The target is a HicA family toxin from an addiction module of Actinomycetes, and the sequence used here may be just one domain of the protein.

Target sequence: MVSEEPTRSIIKRLKHASFTPTDAKGSHTKWTHRSGVSVTIPDGHRVISPGVVRQVNNAIEQSQRNQ

The binder is a 126-residue nanobody, which starts as: EVQLVESGGGLVQPGGSLRLSCAASGFTISDSHRIHWVRRAPGKGEELVARINPLTGVTYYADSVKGRFTISADISKNTAYLQMNSLRVEDTAVYYCAREELLESPDDPGPYPDHWGQGTLVTVSS

The site on the target takes in helical residues T7 and I11, a strand and turn running from P21 to T29, and a mostly loop segment from D43 to P50. All structures and outcomes here come from computation, and none is measured. Numbering is sequential along each chain, with no antibody scheme, and every edit is in the nanobody. The working design is the best so far, beginning with the starting sequence, which has no reliable placement on the target.

## Trial 1: positions 107 and 110

Two edits in CDR3, D to Y at position 107 and G to Y at position 110, improve predicted binding. The nanobody now settles into a pose, with Y110 against target S27 and Y107 just grazing target E4, S49 and P50. The added aromatic surface plausibly helps, though neither ring can be credited alone. Both enter the working design.

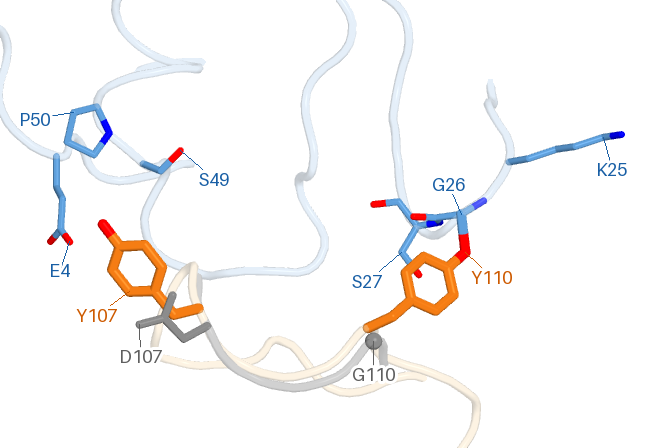
The edits to Y at positions 107 and 110, with old side chains in gray, new ones in orange and target residues, including E4, S27, S49 and P50, in blue. In every panel, a dashed line is a polar contact in that particular model; the text counts only contacts that most of the models share.

## Trial 2: positions 33, 34, 110 and 111

With H to Y at position 33, R to Y at 34, Y to L at 110 and P to G at 111, computed binding goes down sharply. No dependable pose remains. In the working design's CDR1, H33 hydrogen-bonds to target D43, while R34 forms a salt bridge with target D23 and bonds to the backbone of target A24 and H28. Tyrosine lacks arginine's charge and multiple donors, which may be part of the cost.

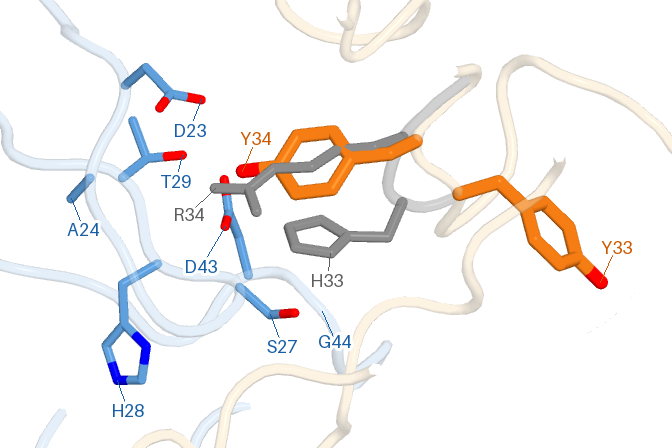
The edits to Y at positions 33 and 34, laid onto the earlier pose beside target D23, A24, H28 and D43.

## Trial 3: positions 30 and 111

S to P at position 30 and P to G at position 111 leave predicted binding essentially unchanged. P30 gains a backbone hydrogen bond to target R8, but G111 only brushes target S27, where proline packed and made a backbone bond. R34 also loses its salt bridge and its bonds to the target backbone. The contacts do not explain why this costs so little. Neither edit is kept.

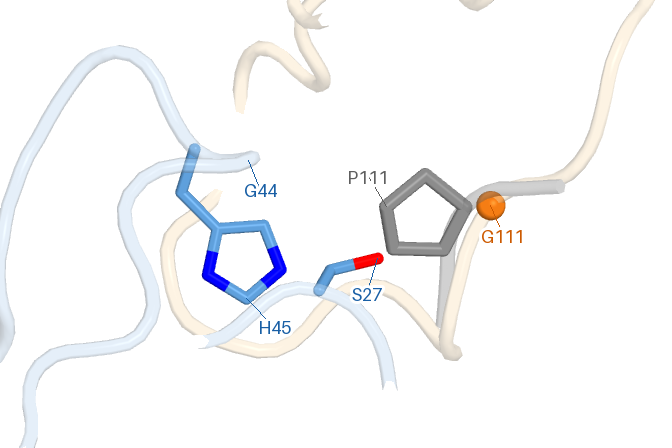
P to G at position 111, near target S27, G44 and H45.

## Trial 4: positions 34 and 51

The edits are R to S at position 34 and R to W at position 51, and the modelled interaction gets weaker. Both arginines, one from CDR1 and one from CDR2, form salt bridges with target D23. Neutral replacements leave that carboxylate without either partner, a likely reason the variant cannot be placed with confidence.

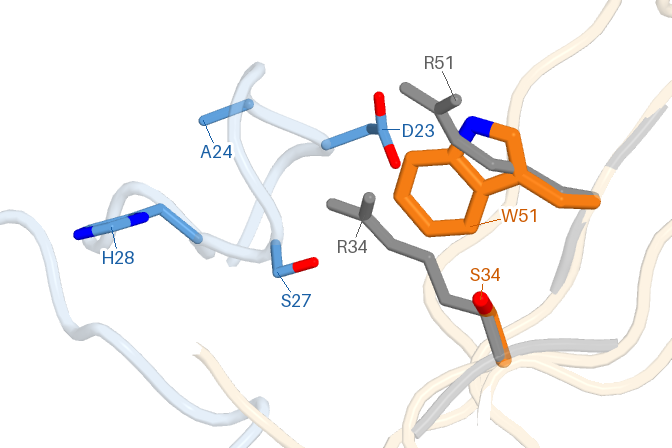
R to S at position 34 and R to W at 51, overlaid on the earlier pose with target D23, A24, S27 and H28.

## Trial 5: positions 33 and 55

Combining H to Q at position 33 with L to D at position 55 gives a variant that ranks lower. Its pose is uncertain. H33 normally fits against target S27, D43 and G44, and L55 in CDR2 rests on target R8 and I11. Glutamine may miss the ring's fit, and aspartate is probably a poor neighbor for isoleucine, even with an arginine nearby.

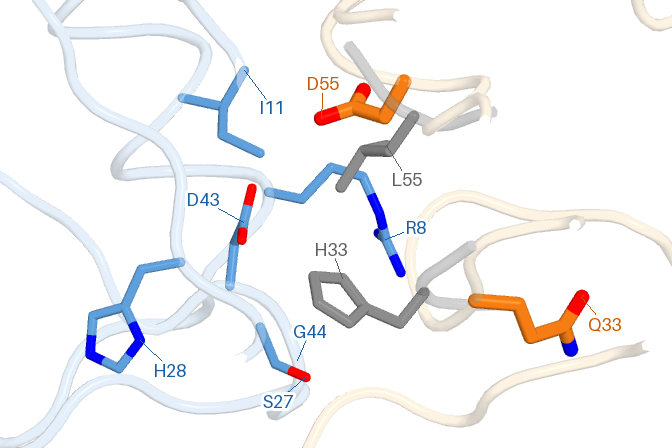
H to Q at position 33 and L to D at 55, set on the earlier pose with target R8, I11, S27 and D43.

## Trial 6: positions 31, 34, 105 and 111

D to Y at position 31, R to T at 34, S to T at 105 and P to D at 111 are together computed to be strongly unfavorable. The nanobody loses its defined position. The edits remove the charges that pair D31 with target R46 and R34 with target D23, along with the proline lying on target S27 and G44. S105 hardly reaches target H45, so it seems the least likely cause.

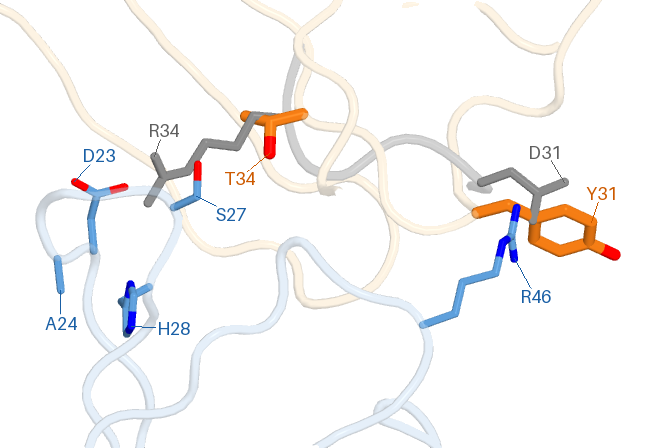
R to T at position 34 and D to Y at 31, superposed on the earlier pose near target D23 and R46.

## Trial 7: positions 33, 100, 101 and 110

Here H to Y at position 33 comes with E to Q at 100, E to R at 101 and Y to P at 110, and predicted binding is reduced. No convincing complex emerges. In the working design H33, E100 and Y110 all meet target S27, while E101 skims target G44. Disturbing so much around one small patch could explain the loss.

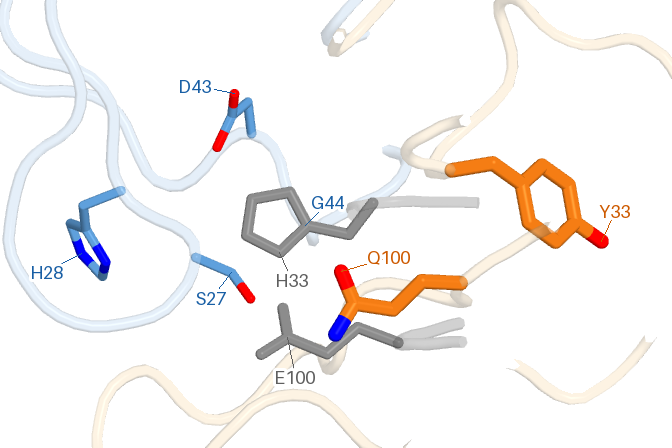
H to Y at position 33 and E to Q at 100, with target S27, H28, D43 and G44.

## Trial 8: positions 53 and 104

After N to H at position 53 and E to M at position 104, computed binding goes down. N53 had hydrogen-bonded to target D43, and E104 had lain along target R46 in a salt bridge. Methionine offers length without charge, and histidine may not reproduce asparagine's bonding geometry, but there is no trustworthy pose in which to check either idea.

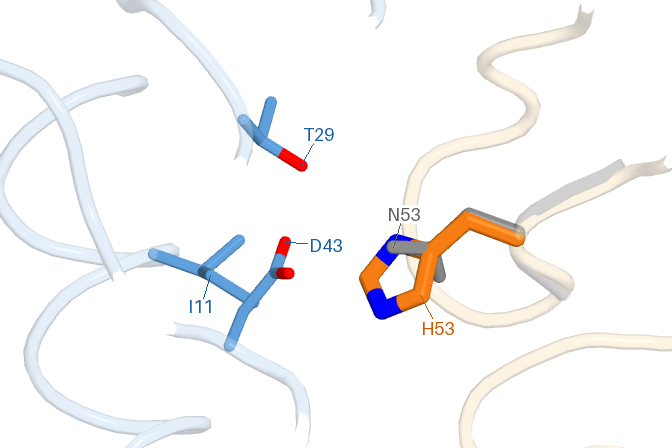
N to H at position 53, beside target I11, T29 and D43.

## Trial 9: positions 34, 56, 104 and 110

A variant with R to Q at position 34, T to A at 56, E to R at 104 and Y to F at 110 ranks lower. Its placement is unresolved. It gives up a charge facing target D23, trims the threonine resting on target I11, and turns an acidic partner of target R46 into another positive residue. Poorer charge matching is a reasonable suspect.

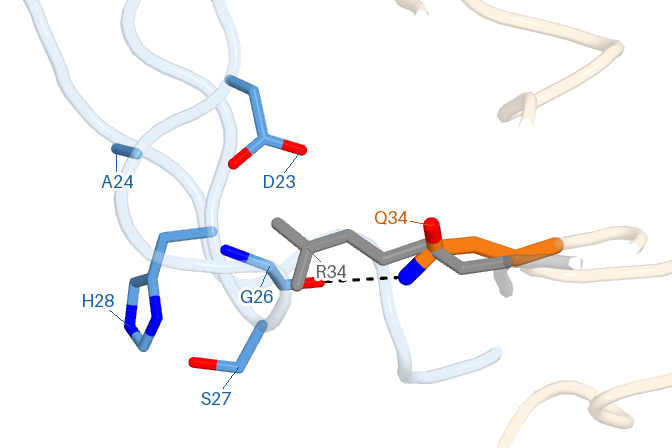
R to Q at position 34, with target D23, A24, G26 and H28.

## Trial 10: positions 30, 100, 108 and 112

With S to P at position 30, E to R at 100, D to A at 108 and Y to G at 112, the modelled interaction gets much stronger. Direct contacts do not account for it. P30, R100 and G112 make no lasting contact, the hydrogen bond from E100 to target S27 is gone, and A108 keeps the backbone bond to target H45 that aspartate made. Loop shape or the removal of negative charge might be responsible. All four edits join the working design.

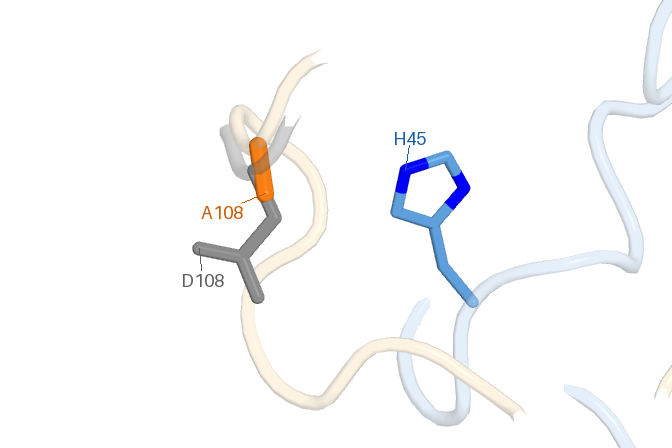
D to A at position 108, next to target H45.

## Trial 11: positions 34 and 102

R to T at position 34 and L to K at position 102 greatly reduce predicted binding. A pose survives, and it shows T34 disengaged where arginine held target D23 and the nearby backbone. K102 lies on target G44 and R46 as leucine did, but brings a positive charge close to target R8 and R46. A lost salt bridge and added repulsion probably outweigh new contacts from R100 to target G26 and from Y110 to target G44.

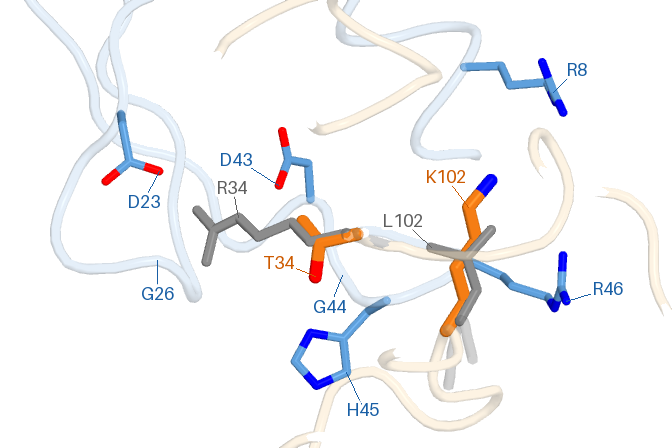
L to K at position 102 and R to T at 34, among target R8, D23, G44 and R46.

## Trial 12: positions 103 and 106

The pair L to Y at position 103 and P to S at position 106 ranks far lower. It yields no clear binding mode. L103 ordinarily pairs its backbone with that of target G44 and R46 while leaning on target H45, and P106 covers target V47 and S49. Serine would offer less packing and a looser loop, and the bulk of tyrosine may also matter.

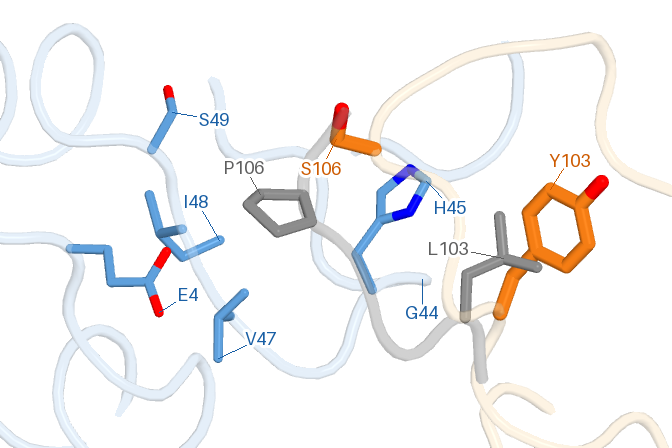
L to Y at position 103 and P to S at 106, along target G44, H45, V47 and S49.

## Trial 13: positions 33, 103, 108 and 110

H to Y at position 33, L to S at 103, A to D at 108 and Y to G at 110 send computed binding steeply down. The complex is no longer well defined. The edits replace the histidine bonded to target D43 and G44, shrink the side chains against target H45 and S27, and restore an acid to CDR3. Their separate costs cannot be read from this variant.

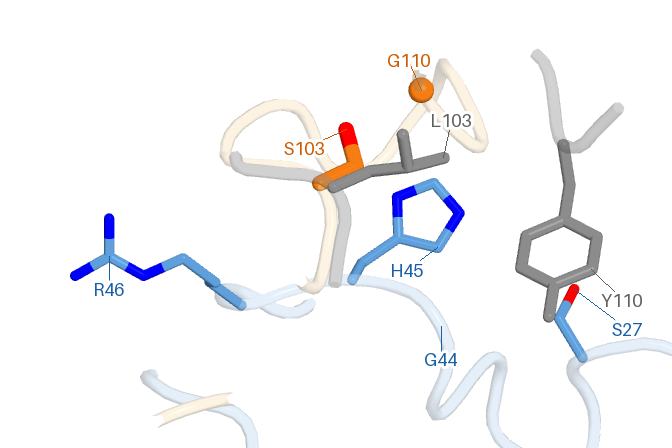
L to S at position 103 and Y to G at 110, with target S27, G44, H45 and R46.

## Trial 14: positions 33 and 103

Changing H to R at position 33 and L to S at position 103 makes the modelled interaction much weaker. S103 preserves the backbone pairing and still touches target H45. R33 bonds to the backbone of target D43, but loses histidine's bonds to that side chain and to target G44, as well as its packing against target S27. R34 switches from target D23 to D43, and Y60 leaves target D23. This rearrangement looks the likelier cause, although neither edit is tested alone.

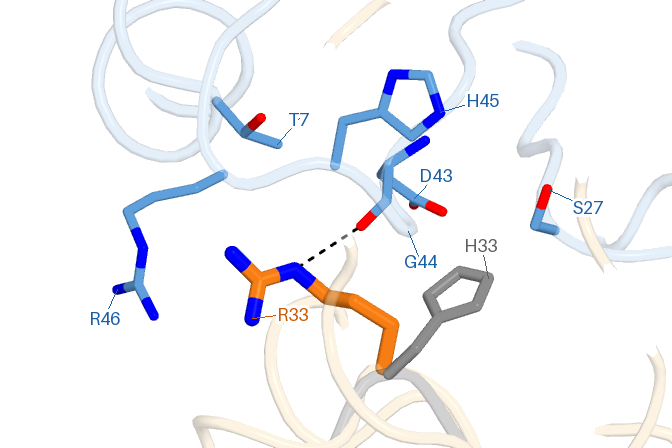
H to R at position 33, near target S27, D43 and G44.

## Trial 15: positions 29 and 54

I to L at position 29 and P to L at position 54 are computed to be favorable. Neither position holds a steady contact before or after, so the effect is presumably indirect, through the shape of CDR1 or CDR2. N53 gains a hydrogen bond to target T29 and Y110 gains packing against target G44, while L55 comes off target R8. The working design takes both edits.

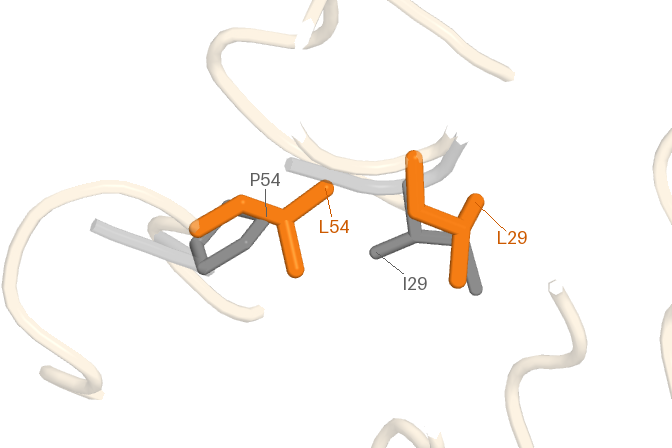
I to L at position 29 and P to L at 54, with no target residue close enough to draw.

## Trial 16: positions 33, 103, 108 and 110

When H to Y at position 33 accompanies L to Y at 103, A to D at 108 and Y to G at 110, predicted binding is greatly reduced. Y103 retains the backbone pairing, but Y33 lies against target T7, away from the histidine's partners, and D108 and G110 scarcely reach target H45. The salt bridges also move, D31 from target R46 to R8 and R34 from target D23 to D43. As in trial 14, a larger residue at 33 coincides with a reshuffled network, suggesting that histidine's fit matters.

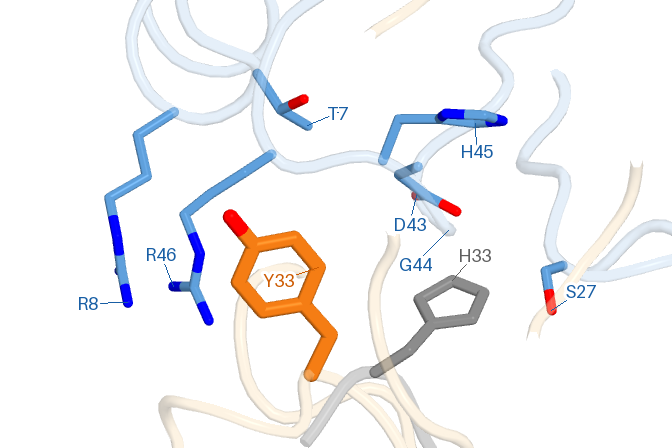
H to Y at position 33, with target T7, R8, S27, D43 and G44.

## Trial 17: positions 31, 105, 106 and 110

The set D to L at position 31, S to M at 105, P to E at 106 and Y to S at 110 ranks far below the working design. No credible pose is found. The acid at 31 that pairs with target R46 is gone, as are the proline on target V47 and S49 and the ring spanning target G26, S27, G44 and H45. Any of these losses could contribute.

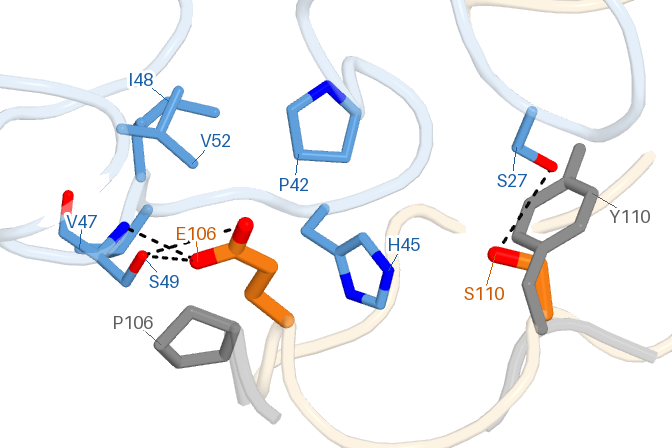
P to E at position 106 and Y to S at 110, beside target S27, H45, V47 and S49.

## Trial 18: positions 53 and 102

With N to P at position 53 and L to D at position 102, computed binding goes down markedly. The variant has no secure placement. Proline cannot supply asparagine's hydrogen bonds to target T29 and D43, and aspartate lacks the nonpolar surface that leucine lays on target G44 and R46. Any attraction to that arginine appears too small to compensate.

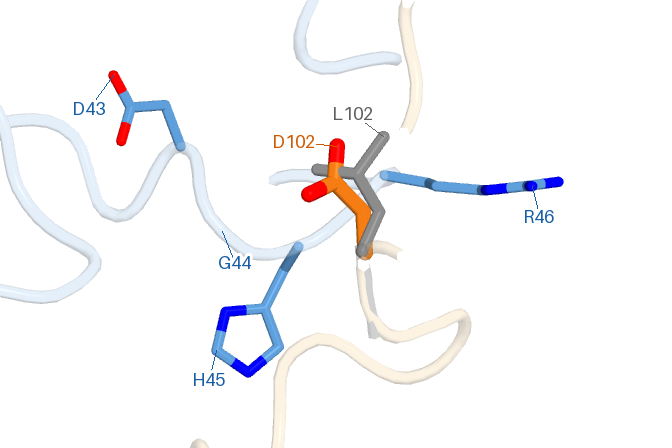
L to D at position 102, facing target D43, G44, H45 and R46.

## What the target wants

The best design overall is the working design from trial 15, which ranks far higher than the start and has a moderately confident predicted interface. It carries I to L at position 29, S to P at 30, P to L at 54, E to R at 100, D to Y at 107, D to A at 108, G to Y at 110 and Y to G at 112.

Final sequence: EVQLVESGGGLVQPGGSLRLSCAASGFTLPDSHRIHWVRRAPGKGEELVARINLLTGVTYYADSVKGRFTISADISKNTAYLQMNSLRVEDTAVYYCARRELLESPYAPYPGPDHWGQGTLVTVSS

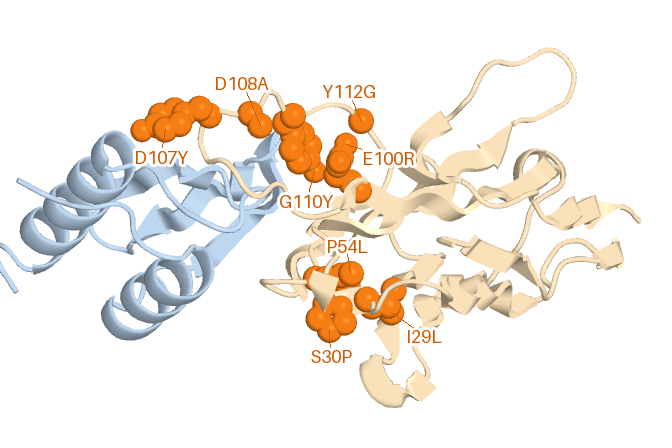
The whole final complex, with the target in pale blue, the nanobody in pale orange and side chains that differ from the start as orange spheres.

The predictions favor a binder that matches the target's charges locally, with R34 and R51 at target D23, and the acids D31 and E104 at target R46. Around target D43 they favor compact hydrogen-bonding side chains, H33 and N53. CDR3 runs along the target loop from G44 to R46, held by backbone bonds from positions 103 and 108. The pairing at 103 can survive with serine or tyrosine, though no variant carrying either ranks higher.

The favored packing comes from an aromatic Y110 across target G26, S27, G44 and H45, a nonpolar L102 on target G44 and R46, and the rings of P106 and Y107 at target S49. In CDR2, L55 and T56 cover target I11, while V58 and Y60 lie on the strand bearing target D23. Positions with no direct contact are worth exploring too, since predicted gains come from edits largely at such sites.

Because the edits always come in groups, each preference is an inference. Taken together, the predictions argue against removing the salt bridges, replacing H33, putting a charge of either sign at 102, and giving up the rings at 106 and 110.